# Shaping a minibinder against RuvC

The target is a putative crossover junction endodeoxyribonuclease RuvC from a candidate division Zixibacteria bacterium.

Target sequence: MKKKTSLLAIDPGFREMGFAHFEGIELVDYGVKVLRRSKSSRRPLMILARVMDRLIYEKSPSVLALEKNCFSIRHPGIQVVDAIQVIKRKAFQNNIHIYEYAASTIKKSITGDGRATKRLISKVISANIPELKAYKISNCHWKEIYYQNMFDAVACGLTHLNFSRNNQVENHEIKN

Starting binder, 77 residues: DDEDVRQALNFMLLLIEMNIRWVERTGKGGSVSALALAARNKPAEARAAFERARPPATPAEYRRQLLRILAEVEARL

The predicted pose of the binder on its target:
Amino acid sequence: MKKKTSLLAIDPGFREMGFAHFEGIELVDYGVKVLRRSKSSRRPLMILARVMDRLIYEKSPSVLALEKNCFSIRHPGIQVVDAIQVIKRKAFQNNIHIYEYAASTIKKSITGDGRATKRLISKVISANIPELKAYKISNCHWKEIYYQNMFDAVACGLTHLNFSRNNQVENHEIKN
Amino acid sequence: DDEDVRQALNFMLLLIEMNIRWVERTGKGGSVSALALAARNKPAEARAAFERARPPATPAEYRRQLLRILAEVEARL
């Protein structure tokens, strides 16, 4: 009867961005988006903006959640532009409520220990979400790092869902 | 503390409900022993209830076992 919340969780890194899409509490899509391929910068914040536009179009989220550790770009002339500013603008332009969570908050939410390793996060998630088990790769270092982006996004989304069910999200909202 | 315990129990509820919805959506079964890896200060009680269930033969039986565990965890809140 009640309309399900459409949640997009993201973990933007310098080269890759993890994402997870939830309809209510159901994980309905997930993966990794490439922000940089090989050489030096090809306008990485413009690529981030384009990836965000595509995800917002495809998923139609009403809520966006992310980890606080967004990357920043330093330009000649000492200007610093944070990835978070790009993400905030896209969220506000599309009437999406945006929330951020510290890494320690996510770690504590998923594992019970705010100082847990990223590897423990992916272990807990893959053990408790069967469809993600295949992405827990430990015999290939670059694949493990690649899919860790996805697991971090899923962890962020789960953290938001848990806080939302306890009416504890207001302190995490990024307001305009 | 009480808030940490409450958050841990609510996270277990979230995971259980997600798995119930996943079974309903896909028709697949899963392993409920994975809940032990999410262990918190009080995971033994939820795990003990889960381990009393016999291994599920079908996805429908898996869903039924998850619903029983859900009811036991909800009674703790």

The binder meets the site mainly through helix 1. Its F11, L14 and M18 cover a hydrophobic patch that includes target I25, I110, I129 and L158, while its D4, E17 and R25 form salt bridges with target K108, R165 and E131, respectively.

All structures and binding effects here are computed rather than measured, and may be mistaken. Each round makes swaps in the template, the best design so far.

## Helix 1 and the hydrophobic patch

Round 1 makes R6E in helix 1 and L35K in helix 2. Binder R6 grazes target N166 and Q168, and L35 has no steady partner. With these swaps, the complex is predicted to form less readily, so the template stays. No reliable pose emerges, and the sparse original contacts do not explain the loss.

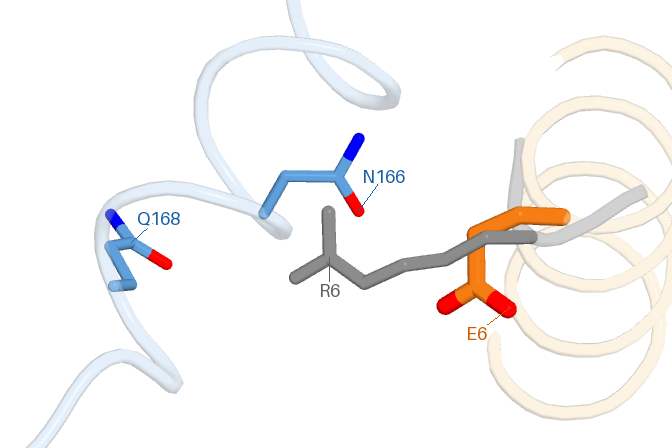
R6E is shown near target N166 and Q168, with the old side chain gray, the new one orange and target residues blue. Dashes in these pictures mark polar contacts in a single prediction; some don't hold up in repeat predictions, and the text doesn't count them.

Round 2 tries E17L and R21I. Binder E17 pairs with target R165, and R21 rests against target I25 and E26. At a glance, the prediction is that binding suffers badly, and both swaps are dropped. The variant has no dependable pose. Leucine cannot keep the salt bridge, and isoleucine lacks arginine's reach and charge beside an acidic residue; either could matter.

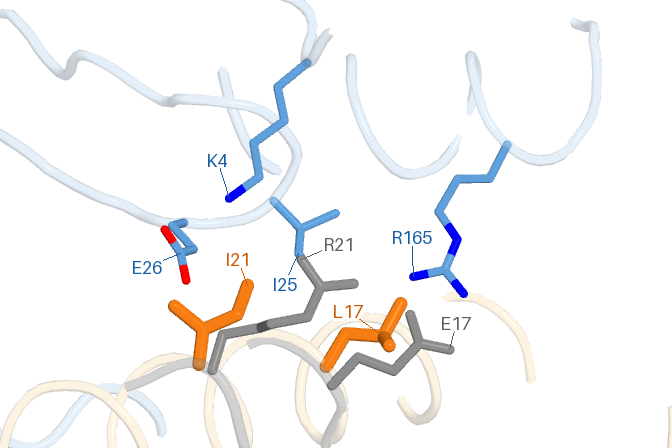
R21I and E17L are shown with target K4, I25, E26 and R165.

Round 3 combines D4S and R21Y, changing the aspartate paired with target K108 and the arginine beside target I25 and E26. Predicted affinity is severely compromised, and the template stands. No clear pose is found. Both variants lacking R21 fare poorly, which suggests arginine suits this spot, but each also sacrifices a salt bridge elsewhere.

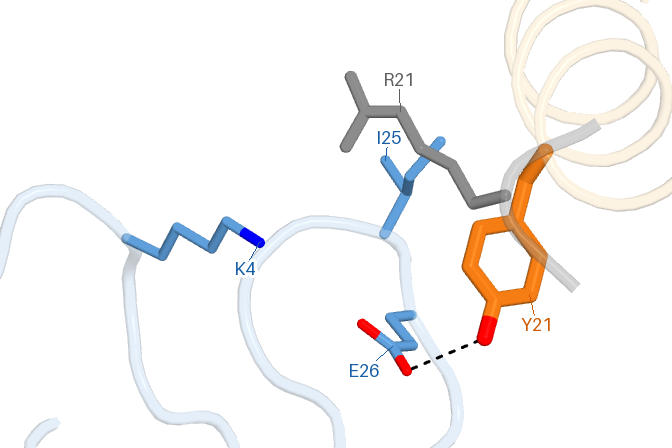
R21Y is shown with target K4, I25 and E26.

Round 4 brings F11I and L37Q. Binder F11 lies against target I110 and L158, while L37 on helix 2 brushes target V124. The complex is expected to form far less readily, so neither swap is kept. The pose is uncertain, but isoleucine may leave the ring's space partly empty, and glutamine may be too polar for a valine neighbor.

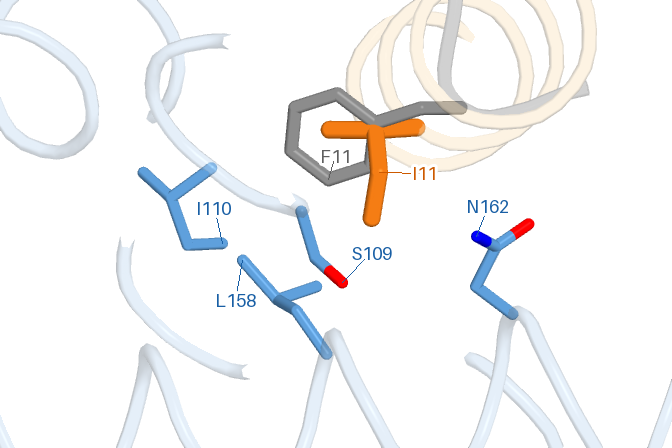
F11I is shown among target S109, I110, L158 and N162.

Round 5 makes M18L and N19H. Binder M18 nestles among target I25, I129 and L158, and N19 hydrogen-bonds to the backbone of target N128. In the model, this pair seems to hurt binding greatly and is discarded. There is no trustworthy pose to inspect. Branched leucine may fit less well than flexible methionine, or histidine may miss the backbone bond.

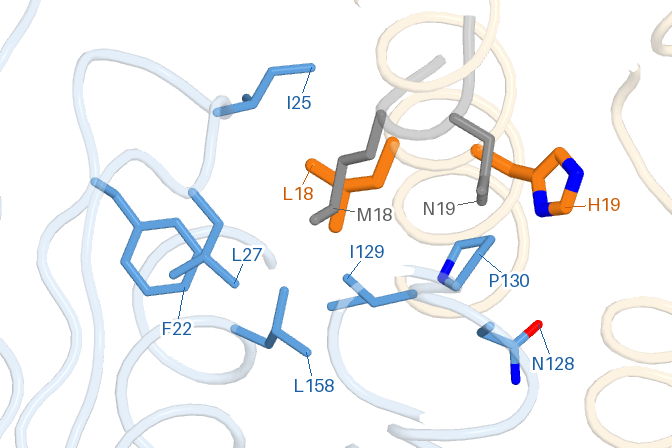
M18L and N19H are shown with target I25, N128, I129, P130 and L158.

## The polar rim and its neighbors

Round 6 tries Q7N and R40K. Binder Q7 hydrogen-bonds to target Q168, and R40 on helix 2 leans on target T111. Predicted affinity is improved, and this variant becomes the template. N7 now only skims target N162, N166 and Q168, and K40 grazes target L120. Both swaps shorten a side chain while keeping its character, but the lighter contacts do not explain the gain.

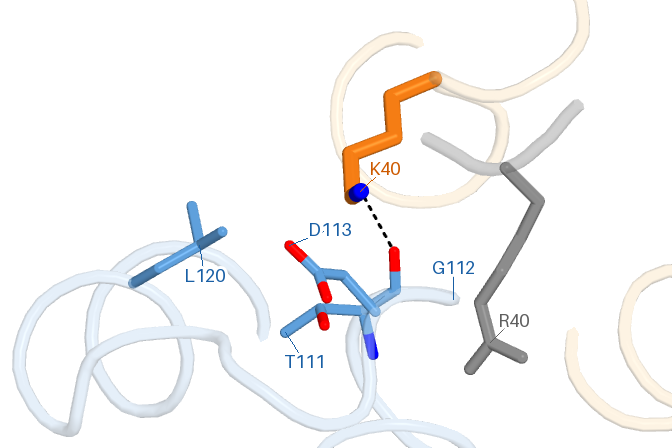
R40K is shown with target T111, G112, D113 and L120.

Round 7 pairs N10F with N41H. Binder N10 sits against target N166 and hydrogen-bonds to it, while N41, in a loop, just reaches target G112. If the binder takes these swaps, its complex is predicted to form far less readily, so the template holds. No convincing pose results. Phenylalanine cannot make the side-chain bond and may crowd this polar edge, though H41 could also contribute.

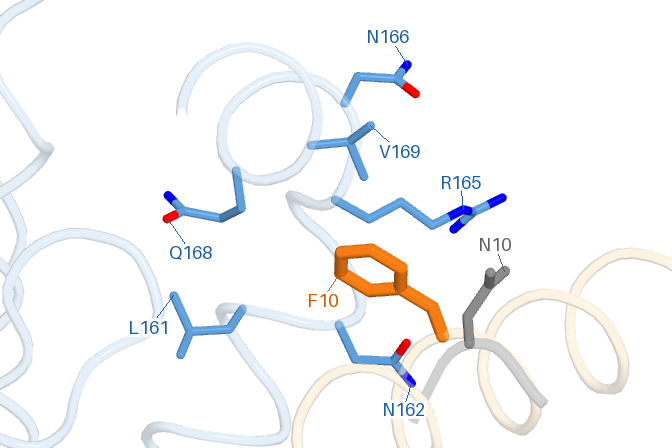
N10F is shown with target L161, N162, R165, N166, Q168 and V169.

Round 8 makes N19D and L35I. Binder N19 bonds to the backbone of target N128, a residue that L35 lightly touches. The short computed verdict is that binding seems much weaker, and the pair is set aside. The pose is unresolved. If asparagine donates its hydrogen bond to a backbone carbonyl, aspartate would lose that bond and face the oxygen with a negative charge. The effect of L35I cannot be separated.

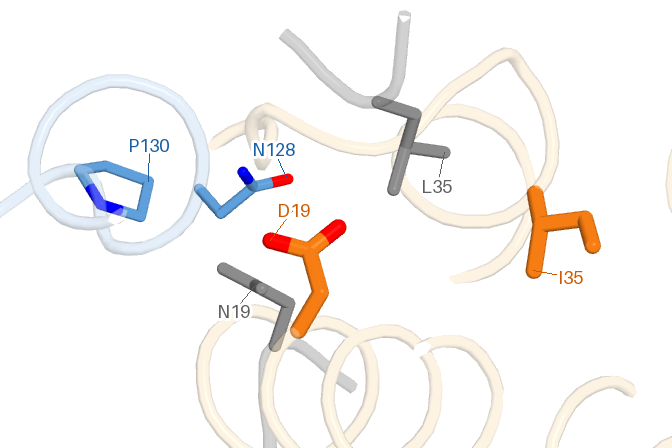
N19D and L35I are shown beside target N128 and P130.

Round 9 combines N10S and M18I. Binder N10 bonds to target N166, and M18 contacts target I25, I129 and L158. Modelled affinity is compromised, leaving the template unchanged. S10 hydrogen-bonds to target N162 and N166, but I18 retains only target I25. Elsewhere, binder F11 gains contact with target N162 and binder E17 with target I25, and binder R21 no longer sits near the like charge of target K4. The lost hydrophobic packing at position 18 plausibly outweighs these gains.

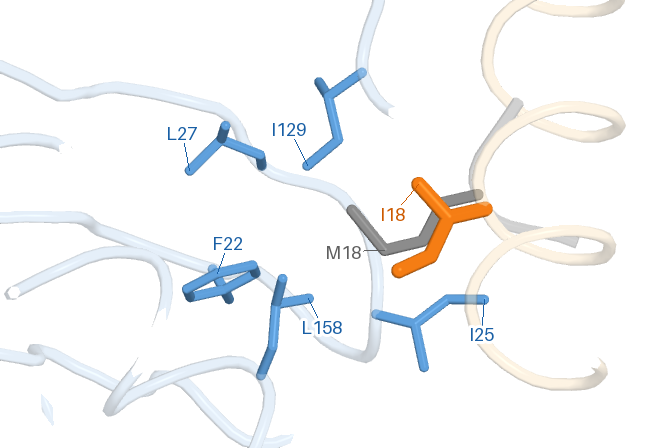
M18I is shown among target F22, I25, L27, I129 and L158.

## The flanks and the outer surface

Round 10 tries D4E and A34S. Binder D4 forms the salt bridge with target K108, and A34 on helix 2 rests on target A127. The complex is expected to form less readily, so both swaps are dropped. E4 keeps the bridge and also lies along K108, and binder E17 gains contact with target I25, but S34 has no steady partner. Losing the close fit between alanines is the likelier cause, although neither swap is tested alone.

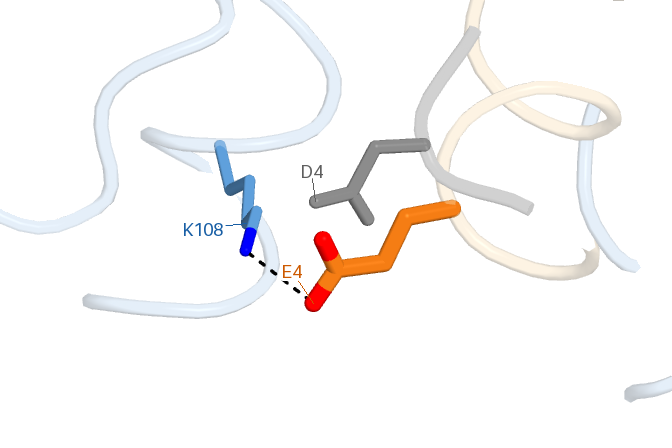
D4E is shown beside target K108.

Round 11 makes A57R in a binder loop and E74R in helix 4. Neither original residue has a lasting contact with the target. In brief, the pair is predicted to help binding greatly, and it joins the template. The arginines make no steady target contact either, although binder N7 gains a hydrogen bond to target Q168 and binder F11 meets target N162. Direct contacts do not explain so large a gain; the added positive charge may act through overall electrostatics or the binder's fold.

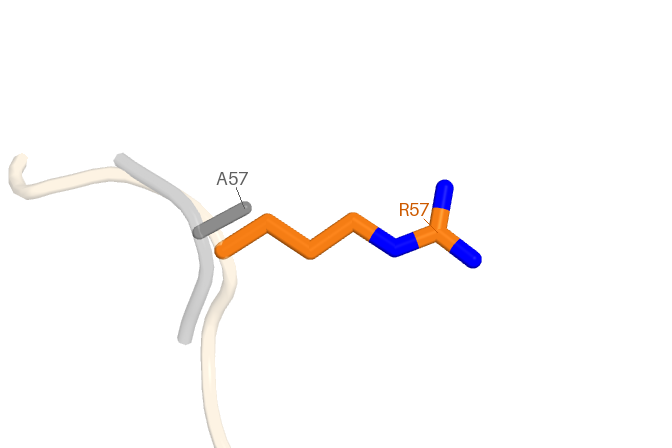
A57R is shown with no target residue close enough to draw.

## Around target N128 and P130

Round 12 brings E3R and N19F. Binder E3 hydrogen-bonds to target Q168, and N19 to the backbone of target N128. Computed affinity is heavily compromised, and the template stays. R3 only grazes Q168, F19 lies against target P130, and the pose shifts. Binder L35 loses its packing against N128, while binder E17 picks up target I25. Histidine, aspartate and phenylalanine at position 19 have all accompanied large losses, suggesting that asparagine's backbone bond helps position the helix, though each comes with another swap.

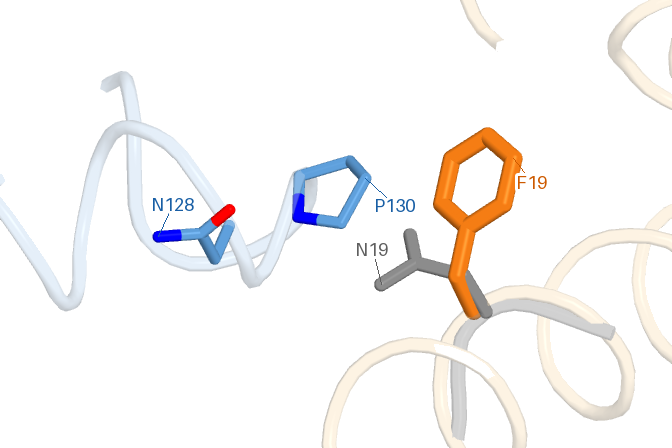
N19F is shown beside target N128 and P130.

Round 13 pairs W22R with A49P. Binder W22 rests on target P130, while A49 in helix 3 has no steady target contact. With these swaps, the complex is predicted to form far more readily, and both are carried forward. R22 still lies against P130, and P49 stays off the interface.

Elsewhere, binder A34 gains a backbone hydrogen bond to target N128, binder L37 settles against target V124, and binder K42 bonds to the backbone of target S109. Binder E3 and N7 lose their bonds to target Q168, and binder L14 leaves target N162. Arginine may suit the nearby acidic target E131, or proline may help seat helix 2 and its following loop.

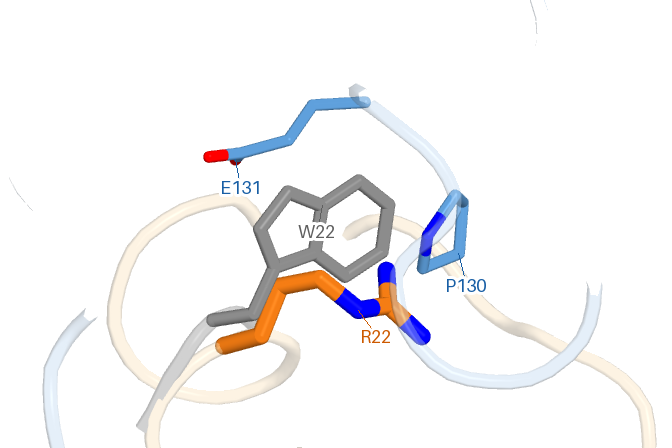
W22R is shown with target P130 and E131.

## Helix 2, its loop and the ends of helix 1

Round 14 makes A34L and K42L. Binder A34 sits against target A127 and N128, with a backbone hydrogen bond to the latter, and K42 bonds to the backbone of target S109 and I110. On a first look at the prediction, binding seems badly hurt, so the template stands. L34 keeps only A127, L42 has no steady contact, and binder L37 leaves target V124. New contacts from binder N7, L14 and N41 to target Q168, N162 and G112, respectively, apparently do not compensate. Leucine may wedge helix 2 away at position 34, and at 42 it lacks lysine's hydrogen-bonding tip.

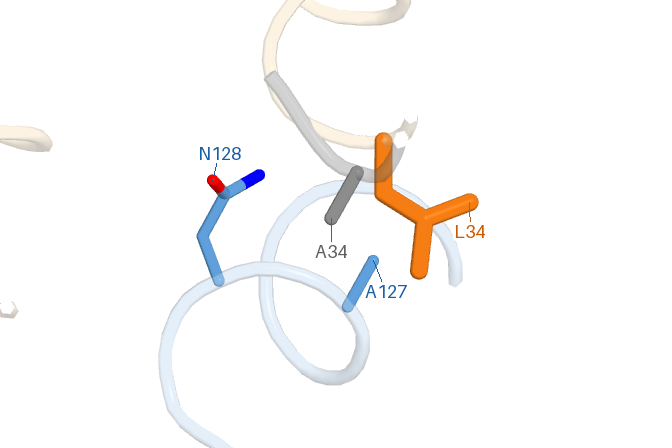
A34L is shown beside target A127 and N128.

Round 15 tries N7L and R25Q. Binder N7 makes a backbone hydrogen bond to target N162, and R25 now pairs with target E26. Predicted affinity is essentially unaltered, and the template is retained. L7 keeps the backbone bond and adds packing against target F163, binder L14 gains target L161, and Q25 only brushes E26. Added hydrophobic contact may offset the lost salt bridge, or neither change may matter much.

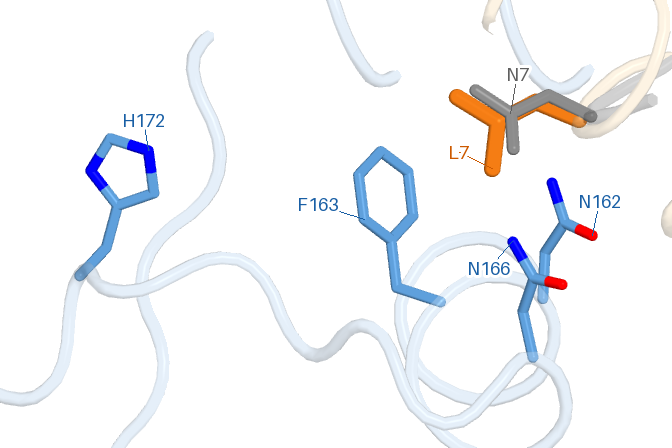
N7L is shown with target N162, F163, N166 and H172.

## The whole interface

The best design is the template from round 13, carrying Q7N, W22R, R40K, A49P, A57R and E74R. It is predicted to bind far better than the start.

Final sequence: DDEDVRNALNFMLLLIEMNIRRVERTGKGGSVSALALAAKNKPAEARAPFERARPPRTPAEYRRQLLRILAEVRARL

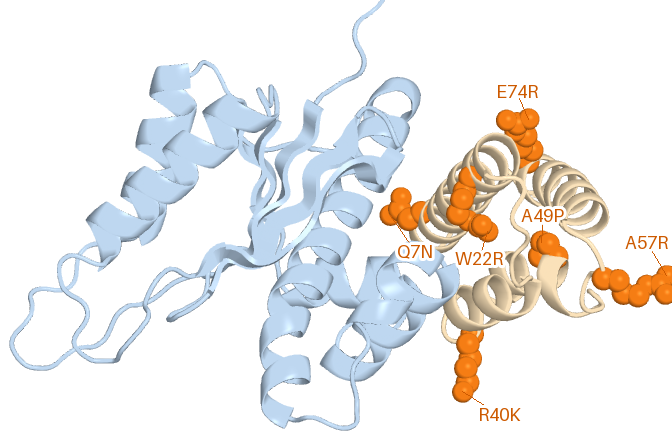
The final complex is shown with the target pale blue, the binder pale orange and side chains that differ from the start as orange spheres.

The predictions favor a hydrophobic center on helix 1: an aromatic F11 against target S109, I110 and N162, leucines at 14 and 15 against target I25 and N128, and a long, flexible M18 reaching target I25, I129 and L158. Around it, they favor small amides at 10 and 19, bonding to target N166 and the N128 backbone, and acids at 4 and 17, facing target K108 and R165. Arginines at 21 and 22 lie against target I25 and P130. Alongside helix 1, a small A34 fits against target A127, a hydrophobic L37 covers target K123 and V124, and K42 donates hydrogen bonds to the target backbone.

Because swaps come in pairs, each preference is an inference. Binder positions 7 and 25 appear tolerant, and changes away from the interface can matter greatly. The predictions disfavor branched replacements at 11 and 18, replacing N19 or R21, bulk at 10, a larger or polar residue at 34, and removing the charge at 4, 17 or 42.